# Reshaping a Three-Helix Binder on a Single-Stranded DNA-Binding Protein

The target is a single-stranded DNA-binding protein from Pseudomonadota, of a family that coats and protects exposed DNA strands.

Target sequence: MARGINKVILIGTLGNDPDVKHLPNTNCMATISVATNESWKDKTTGELKTKTEWHRVVLFGKVAEIAEQYLTKGSQVYIEGKLQTKKWTDQTGQDKYSTDVVVDMMGQLQMLGGKPTLPNSTNQNQAATLAVKPPTKEALEMEDSIPF

Starting binder sequence: SYEEELAEILRSSFEYLLRLLQAGNRGGMEKHLADFREFLFHYLWYVRYPDESEAEVKRIVGEIVREMREAVEEAYAALQ

The two are predicted to dock like this:
């Protein structure tokens, strides 16, 4: 059977602080939302158009610990992971799907030297780049917890 | 390997639970088991068994948590 490649590479910006689950015995999991932006000039109006894509990223193990310790809303990151689509059925019998970028021991998370917060504004160019809106609550709500 | 990672996850929780039970902290043991059940579900479904259904992974997690509780109780009794 032919093998494929399932690899995702993202460079983007966190839309909110990581949602971390950290057990006292050092098991760690985190979820982050990462924005990637594209811009182009509209051929008809000449206006600068921007498109933001939001990616739900689930982190396990060491990378989750790094996210808990160092990442906040506005942090810029480099990510290597893989796509997974999960199917679950809600109480009404409807199938629901979520597609995540999963980063485990085989992936990577690297912090990029951008400005993680606004309180230290020694680099004014970084402060001017925060115009992108976070994702809607509906997009984030597709991260509904799995029942137990 | 993923197998080694899972084994370490299980070993780490076992040791922590036993320590809680040895300290007489059954409330902490129950809380950790509940939290570990939720973590293990996500770890298995995203990392170890990504192709299995939600229901099957829930079943596997239930068996592992039950067996871990039994093993911790046995180990504690043997240390008395």
């Amino acid at each position: 059977m032919a093998r494929g490649i399932n690899k995702v590479i993202l460079i983007g910006t966190l839309g909110n602080d990581p949602d971390v689950k950290h057990l006292p015995n050092t098991n760690c999991m985190a979820t982050i939302s990462v924005a990637t932006n594209e811009s182009w000039k509209d051929k008809t109006t000449g206006e600068l158009k921007t498109k933001t894509e939001w990616h739900r990223v689930v982190l396990f193990g060491k990378v989750a610990e790094i996210a808990e310790q160092y990442l906040t809303k506005g942090s810029q990151v480099y990510i290597e992971g893989k796509l997974q689509t999960k199917k679950w059925t809600d109480q009404t019998g409807q199938d629901k799907y979520s597609t995540d970028v999963v980063v485990d021991m085989m992936g990577q998370l690297q912090m990029l030297g951008g400005k993680p917060t606004l309180p230290n504004s020694t680099n004014q160019n970084q402060a001017a780049t925060l115009a992108v809106k976070p994702p809607t609550k509906e997009a984030l709500e597709m991260e509904d917890s799995i029942p137990f | 390997s993923y197998e080694e990672e899972l084994a370490e996850i299980l070993r780490s929780s076992f040791e922590y639970l036993l320590r809680l039970l040895q300290a007489g902290n059954r409330g902490g043991m129950e809380k950790h088991l509940a939290d570990f059940r939720e973590f293990l579900f996500h770890y298995l479904w995203y990392v170890r068994y990504p192709d299995e259904s939600e229901a099957e992974v829930k079943r596997i997690v239930g068996e592992i948590v039950r067996e871990m509780r039994e093993a911790v109780e046995e180990a504690y009794a043997a240390l008395q």

No laboratory measurement stands behind what follows: the structures are computed, and each effect on binding is a model's prediction.

## The site and the starting interface

The binder is a bundle of three helices, and its second helix lies across a strand surface of the target. This surface mixes greasy side chains (L23, M29, F60, W88, V102) with charged ones (K21, R56, K86, D100). Loops border it at P24 and N25, at D104 to M106, and at I146 to F148.

In the starting model, the binder's F36 and F39 cover target L23, H42 and Y43 meet F60, and W45 lies over K86 and W88. Binder Y46 hydrogen-bonds to target R56 and D100, while E38 forms a salt bridge with K21. Helix 1 adds Y2 at D104, I9 at N27, and S12, S13 and Y16 around N25. Helix 3 contributes E54 at W88, with K58 and V61 near the 146–148 loop.

## Strand residues L23, N27 and M29

The first mutant combines I9->G and H42->S. Its predicted affinity shows a steep decline from the running best, which is still the starting design. I9 packs against target N27, and H42 against M29 and F60. The model finds no dependable placement for the mutant, so its new contacts cannot be read. Both replacements remove bulk, which probably leaves these target residues less well covered, but the two effects cannot be separated.

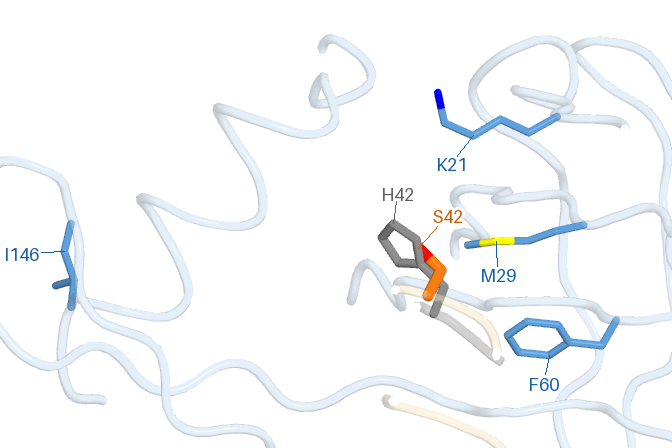
Close-up of H42->S near target K21, M29, F60 and I146, with the old side chain gray, the new one orange and the target's residues blue. Here and below, any dashes link polar atoms that lie close in one sampled model; only those that persist from model to model count as bonds in the text.

The next mutant carries I9->M, D35->A and F36->H. The predicted change in binding is a large decrease, and the starting design stays in place. M9 still rests on target N27 and H36 still meets L23, but A35 has only a trace of D35's contact with L23. Elsewhere, binder E5 loses M105, H32 loses N25 and F41 loses F148. The small alanine probably covers less of L23, though the contacts do not say which replacement does most of the harm.

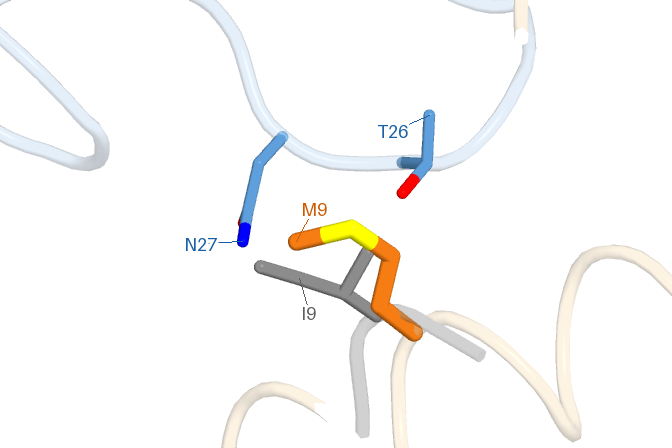
Close-up of I9->M beside target T26 and N27.

A third mutant pairs S13->N with D35->G. Set against the running best, it is predicted to be an equivalent binder of the target, so neither replacement is kept. S13 hydrogen-bonds to target N25; N13 reaches both N25 and N27. G35 nearly loses L23, and I9 lets go of N27. Binder S12 gives up its bond to the backbone of N25, F41 leaves F148, and H32 gains P24. The extra hydrogen bond may offset the lost packing.

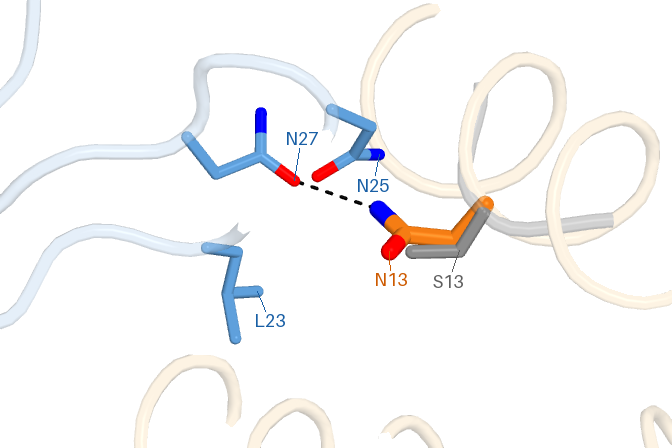
Close-up of S13->N near target L23, N25 and N27, with the old binder laid onto the new pose.

## From the M105 loop to the W88 strand

E5->Q and V61->A come together in the next mutant. On the target, the prediction is a probable impairment, and the running best is unchanged. Q5 keeps E5's packing on M105, but A61 loses V61's contact with F148. Binder S13 also drops its hydrogen bond to N25, and F41 leaves I146 and F148. Alanine is probably too short to reach F148 as valine does, although E5->Q may share the blame.

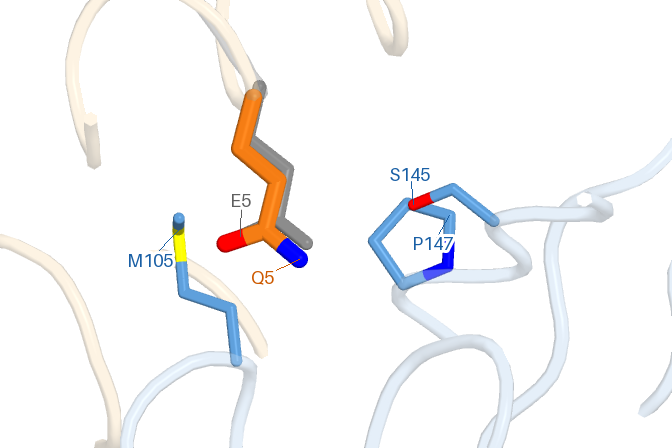
Close-up of E5->Q near target M105, S145 and P147.

Next come F39->Y and W45->F. Predicted binding stays put, and neither replacement is adopted. Y39 retains all of F39's packing on target L23, N27, C28 and M29. F45 keeps its backbone hydrogen bond to K86 and its packing on K86 and W88, but gives up K87 and I146. F41 trades F148 for W88, H32 leaves N25, and S12 now bonds to N25 through its own backbone instead of its side chain. The contacts alone do not show whether the two replacements pull in opposite directions.

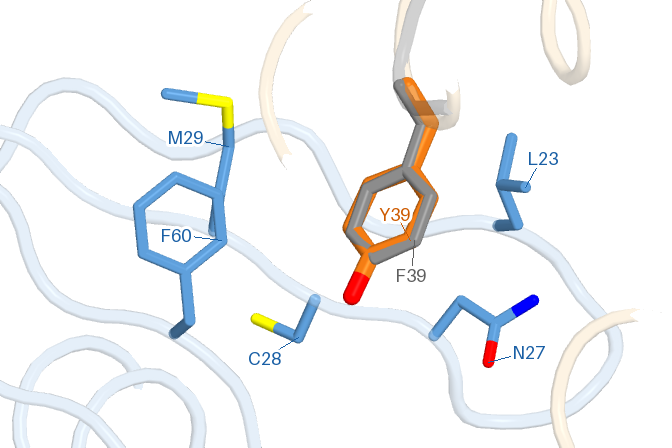
Close-up of F39->Y over target L23, N27, C28, M29 and F60.

## The R56–D100 strands and the edge at L23

Another mutant takes H32->Q, R37->L and Y46->N. Were the binder to take on all three, the expected result would be a severe loss of binding, so the running best stands. H32 packs on target L23 and N25, and R37 on F148. Y46 does much more: it bonds to R56 and D100, packs on F60, K86, D100 and V102, and makes a backbone hydrogen bond to Q84. No trustworthy pose emerges for the mutant. Asparagine has no aromatic ring to replace Y46's broad packing, a likely contributor that this combination cannot isolate.

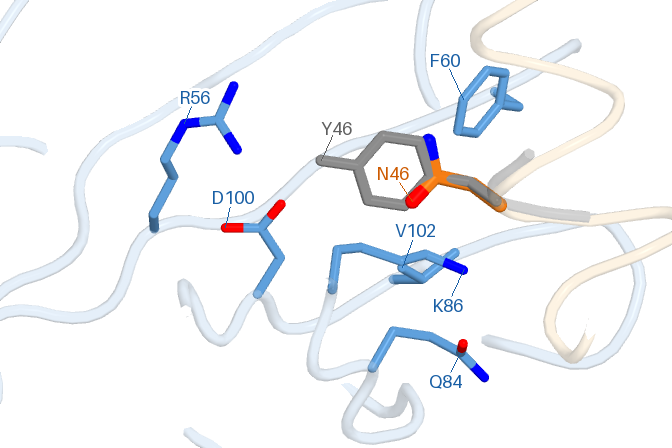
Close-up of Y46->N near target R56, F60, Q84, K86, D100 and V102.

The following mutant joins Y2->L, R37->Q and F39->N. Its predicted affinity is a marked decline from the running best, and nothing is carried forward. Y2 hydrogen-bonds to target D104 and packs on D104, M105 and M106; R37 touches F148; F39 covers L23, N27, C28 and M29. The mutant's own contacts remain unresolved. Leucine cannot make Y2's side-chain hydrogen bond, which may be part of the cost, alongside whatever the other two contribute.

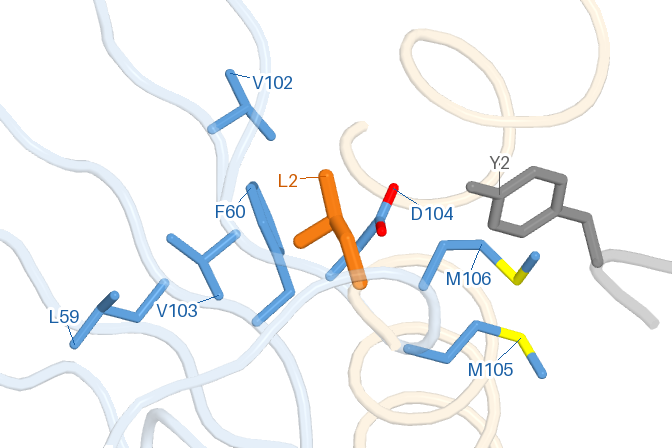
Close-up of Y2->L near target D104, M105 and M106, with the variant laid onto the earlier design's pose.

F36->H now stands alone. The predicted change in binding is a plain decrease, and F36 remains. F36 packs on target L23, whereas H36 makes only marginal contact with L23 and N27. Binder S13 also loses its hydrogen bond to N25. The more polar histidine ring probably suits greasy L23 less well than phenylalanine does.

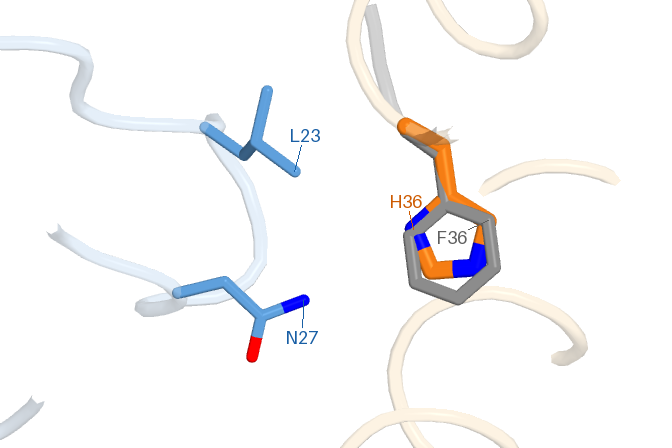
Close-up of F36->H beside target L23 and N27.

## Position 45 over K86 and W88

W45->F is also tested singly. Set against the running best, this mutant is predicted to be a stronger binder of the target, and F45 is carried forward. The backbone hydrogen bond to K86 and the packing on K86 and W88 survive, while contacts with K87 and I146 go. Binder F41 moves from I146 and F148 to W88, and K58 leaves P147. The smaller ring may simply fit better here, since the contact list alone does not explain a gain. Because the same replacement with F39->Y brought no net change, F39->Y may carry a cost of its own.

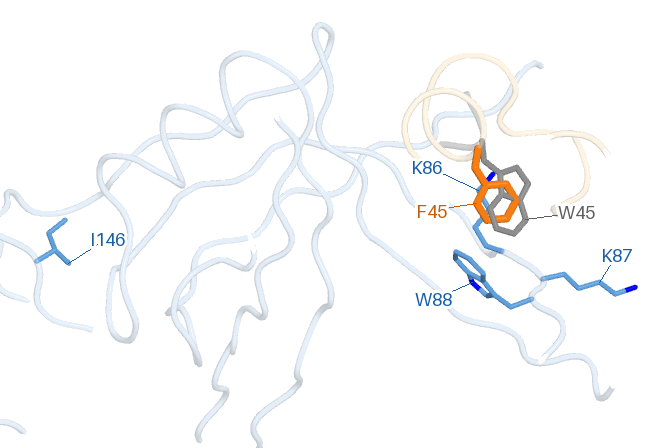
Close-up of W45->F near target K86, K87, W88 and I146.

From this new running best, a mutant takes I9->V, F45->I and E54->D. On the target, the prediction is a severe probable impairment, and F45 stays. Before the change, I9 packs on N27, F45 on K86 and W88, and E54 on W88, with a side-chain hydrogen bond to the backbone of T89. The mutant's placement is too uncertain to show what replaces them. Isoleucine has no aromatic ring to set against W88, a plausible but unisolated part of the loss.

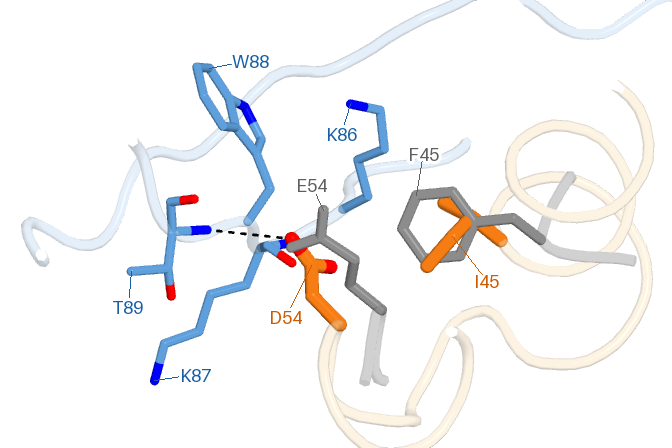
Close-up of F45->I and E54->D near target K86, K87, W88 and T89.

## Helix 1 along M105, N27 and N25

E5->D, Y16->K and F39->N form the next mutant. Predicted binding goes down sharply, and the running best holds. E5 packs on target M105, Y16 on P24 and N25, and F39 on L23, N27, C28 and M29. The new interface is not reliably modelled. Small, polar asparagine is probably a poor substitute for F39's greasy ring, though the other replacements may also do harm.

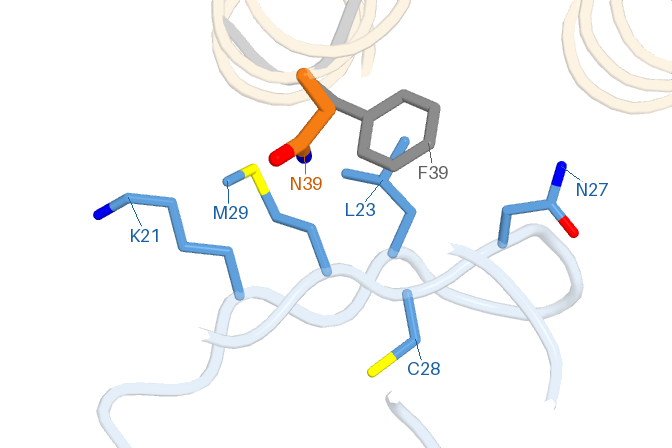
Close-up of F39->N near target K21, L23, N27, C28 and M29, with the variant laid onto the earlier design's pose.

E5->Y and I9->V are then paired. Were the binder to take on both, the expected result would be a heavy loss of binding, so E5 and I9 remain. They pack on target M105 and N27 respectively, and no firm pose shows what their successors do. Tyrosine is much bulkier than glutamate and may not fit beside M105, but the pair leaves the cause open.

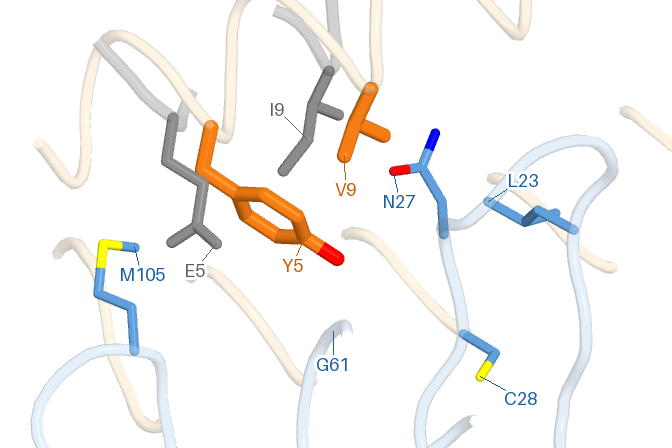
Close-up of E5->Y and I9->V near target L23, N27, C28, G61 and M105.

Y16->T is a single replacement. Its predicted affinity is a clear decline from the running best, and Y16 is retained. Y16 packs on target P24 and N25; T16 has no lasting contact with the target. Nearby, S12 loses its side-chain hydrogen bond to the backbone of N25. Threonine is probably too small to cover this loop.

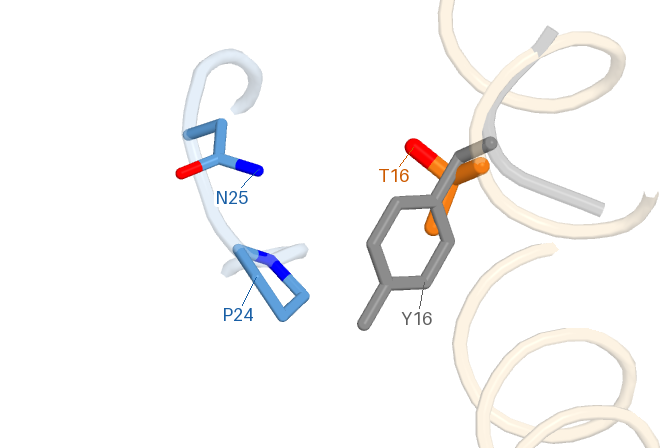
Close-up of Y16->T at target P24 and N25.

## Returning to K86, W88 and T89

I9->A, F45->Y and E54->D make up another mutant. The predicted change in binding is a large decrease, with no replacement adopted. The contacts at stake are I9 on target N27, F45 on K86 and W88, and E54 on W88 and the backbone of T89. The model cannot settle how the altered side chains sit. Alanine offers less surface to N27 than isoleucine, one possible cause among three.

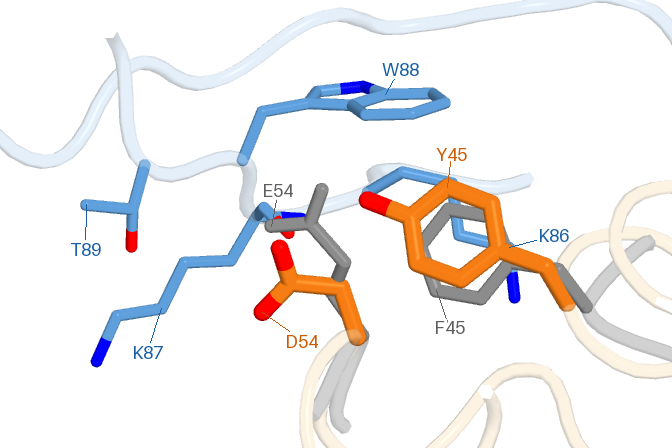
Close-up of F45->Y and E54->D near target K86, K87, W88 and T89, with the variant laid onto the earlier design's pose.

F45->Y follows by itself. Set against the running best, this mutant is predicted to be a much weaker binder of the target, and F45 stays. Y45 keeps the backbone hydrogen bond and the packing on K86 but loses W88, as does binder F41. D35 gains L23. The added polar hydroxyl is probably unwelcome near W88. This replacement alone could therefore account for much of the previous mutant's loss.

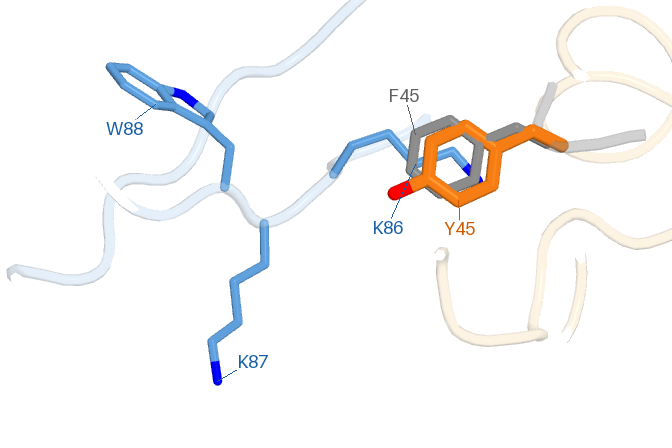
Close-up of F45->Y near target K86, K87 and W88.

A further mutant brings S12->V, F39->Y and F45->I. On the target, the prediction is a strong probable impairment, and the running best is untouched. S12 bonds to the backbone of N25, F39 covers L23 to M29, and F45 packs on K86 and W88. The replacements' contacts cannot be stated with confidence. Valine's side chain cannot hydrogen-bond to N25, which may add to the damage, but the shares are unknown.

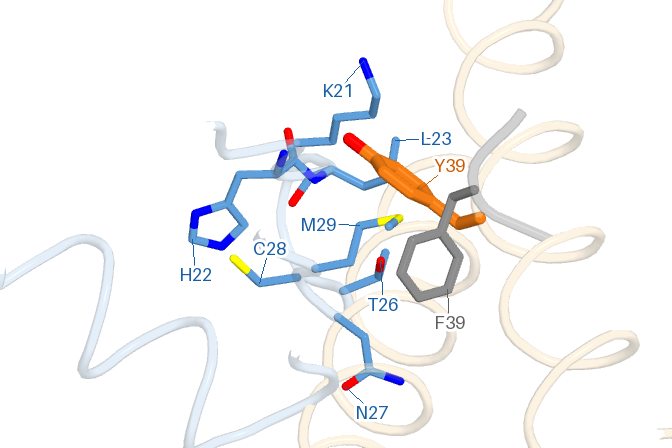
Close-up of F39->Y near target L23, N27, C28 and M29, with the variant laid onto the earlier design's pose.

## M29, F60 and the N25 loop

H42->Y and V61->A arrive together. Predicted binding goes up, and both are carried forward. H42 packs on target M29 and F60; Y42 keeps both and adds W88. Position 61 has no steady target contact before or after the change. The larger aromatic ring at 42 is the likelier source of the gain, though neither replacement is tested alone.

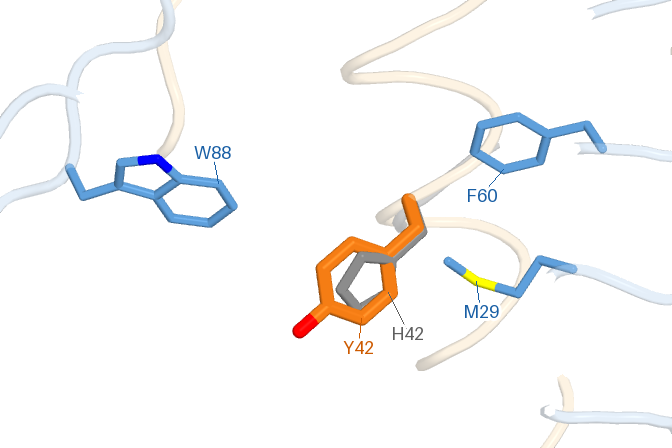
Close-up of H42->Y near target M29, F60 and W88.

The new running best is next given E5->K, H32->T and Y43->Q. Were the binder to take on these three, the expected result would be a drastic loss of binding, so all are dropped. E5 packs on target M105, H32 on L23 and N25, and Y43 on F60. The mutant yields no dependable interface. Glutamine lacks the aromatic ring that Y43 lays on F60, a probable but unproven contributor.

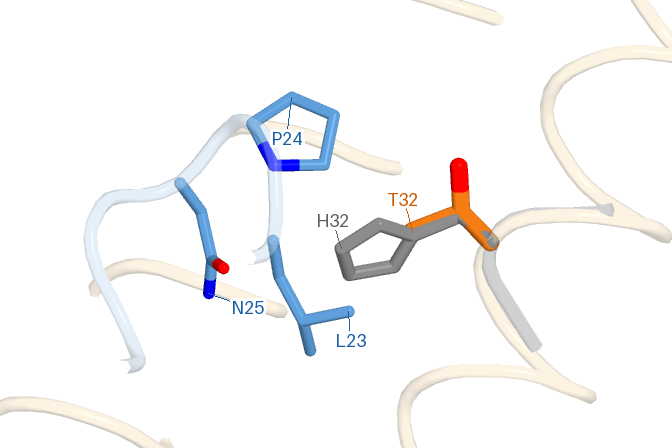
Close-up of H32->T near target L23, P24 and N25, with the variant laid onto the earlier design's pose.

S13->N returns, now with R48->I and M68->I. The predicted affinity is an improvement over the running best, and all three are carried forward. N13 hydrogen-bonds to target N25 and N27, where S13 reaches only N25, while H32 loses N25. Positions 48 and 68 have no steady target contact before or after. The added hydrogen bond may help, but the interface does not reveal what the two isoleucines contribute.

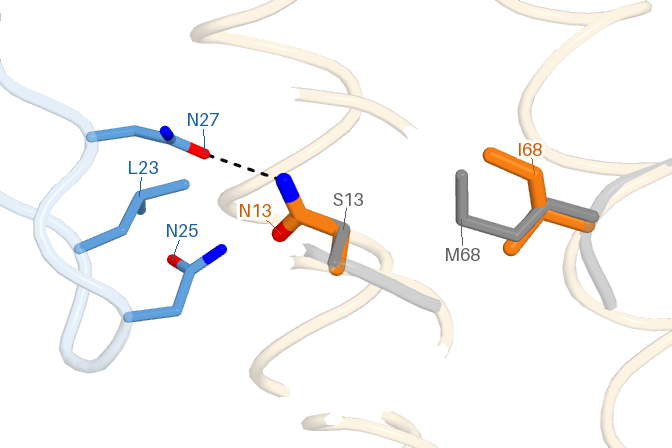
Close-up of S13->N and M68->I near target L23, N25 and N27.

## The resulting complex

The overall best is this S13->N, R48->I, M68->I mutant, which also carries W45->F, H42->Y and V61->A. It is predicted to bind far better than the starting design. In its model, Y42 also reaches P147 and F148, packing on them and hydrogen-bonding to their backbone.

Final binder sequence: SYEEELAEILRSNFEYLLRLLQAGNRGGMEKHLADFREFLFYYLFYVIYPDESEAEVKRIAGEIVREIREAVEEAYAALQ

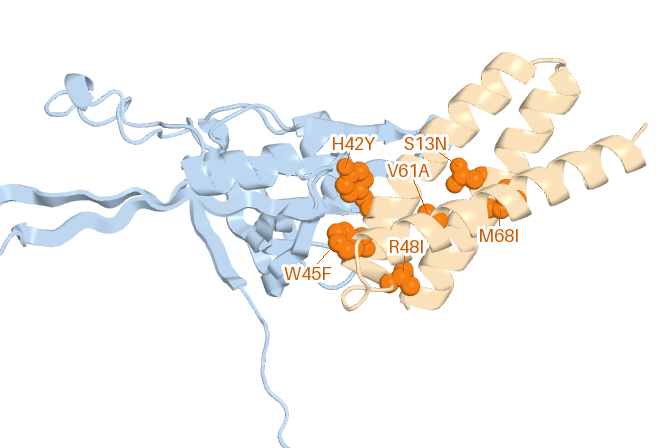
The whole final complex, with the target pale blue, the binder pale orange and the side chains that differ from the start as orange spheres.

## What this target wants from a binder

The predictions favor a second helix rich in aromatic side chains. At position 36, phenylalanine is preferred to histidine over target L23. At 45, phenylalanine is preferred to both tryptophan and tyrosine beside K86 and W88; isoleucine appears only in failing combinations. Tyrosine at 42 looks favorable across M29, F60 and W88, although it was tested only with V61->A.

F39, Y43 and Y46 look worth keeping for their packing, and Y46 also for its hydrogen bonds to R56 and D100. Asparagine at 39 or 46 and glutamine at 43 occur only in large predicted losses, always in company. Tyrosine at 39 is less clear, having been neutral beside W45->F. E38, never varied, supplies a negative charge to K21.

Helix 1 needs reach and hydrogen bonding around the N25 loop. Tyrosine at 16 is preferred to threonine, and asparagine at 13 can bond to both N25 and N27, though its benefit is not isolated. Y2 offers a hydrogen bond to D104. I9 and E5 are best left alone for now: every combination that changes either is predicted to weaken binding, but neither was tested singly.

What to avoid, then, is trimming side chains that cover the target or placing polar groups against its greasy residues. Changes away from the interface deserve separate tests, because contacts alone cannot explain their effect.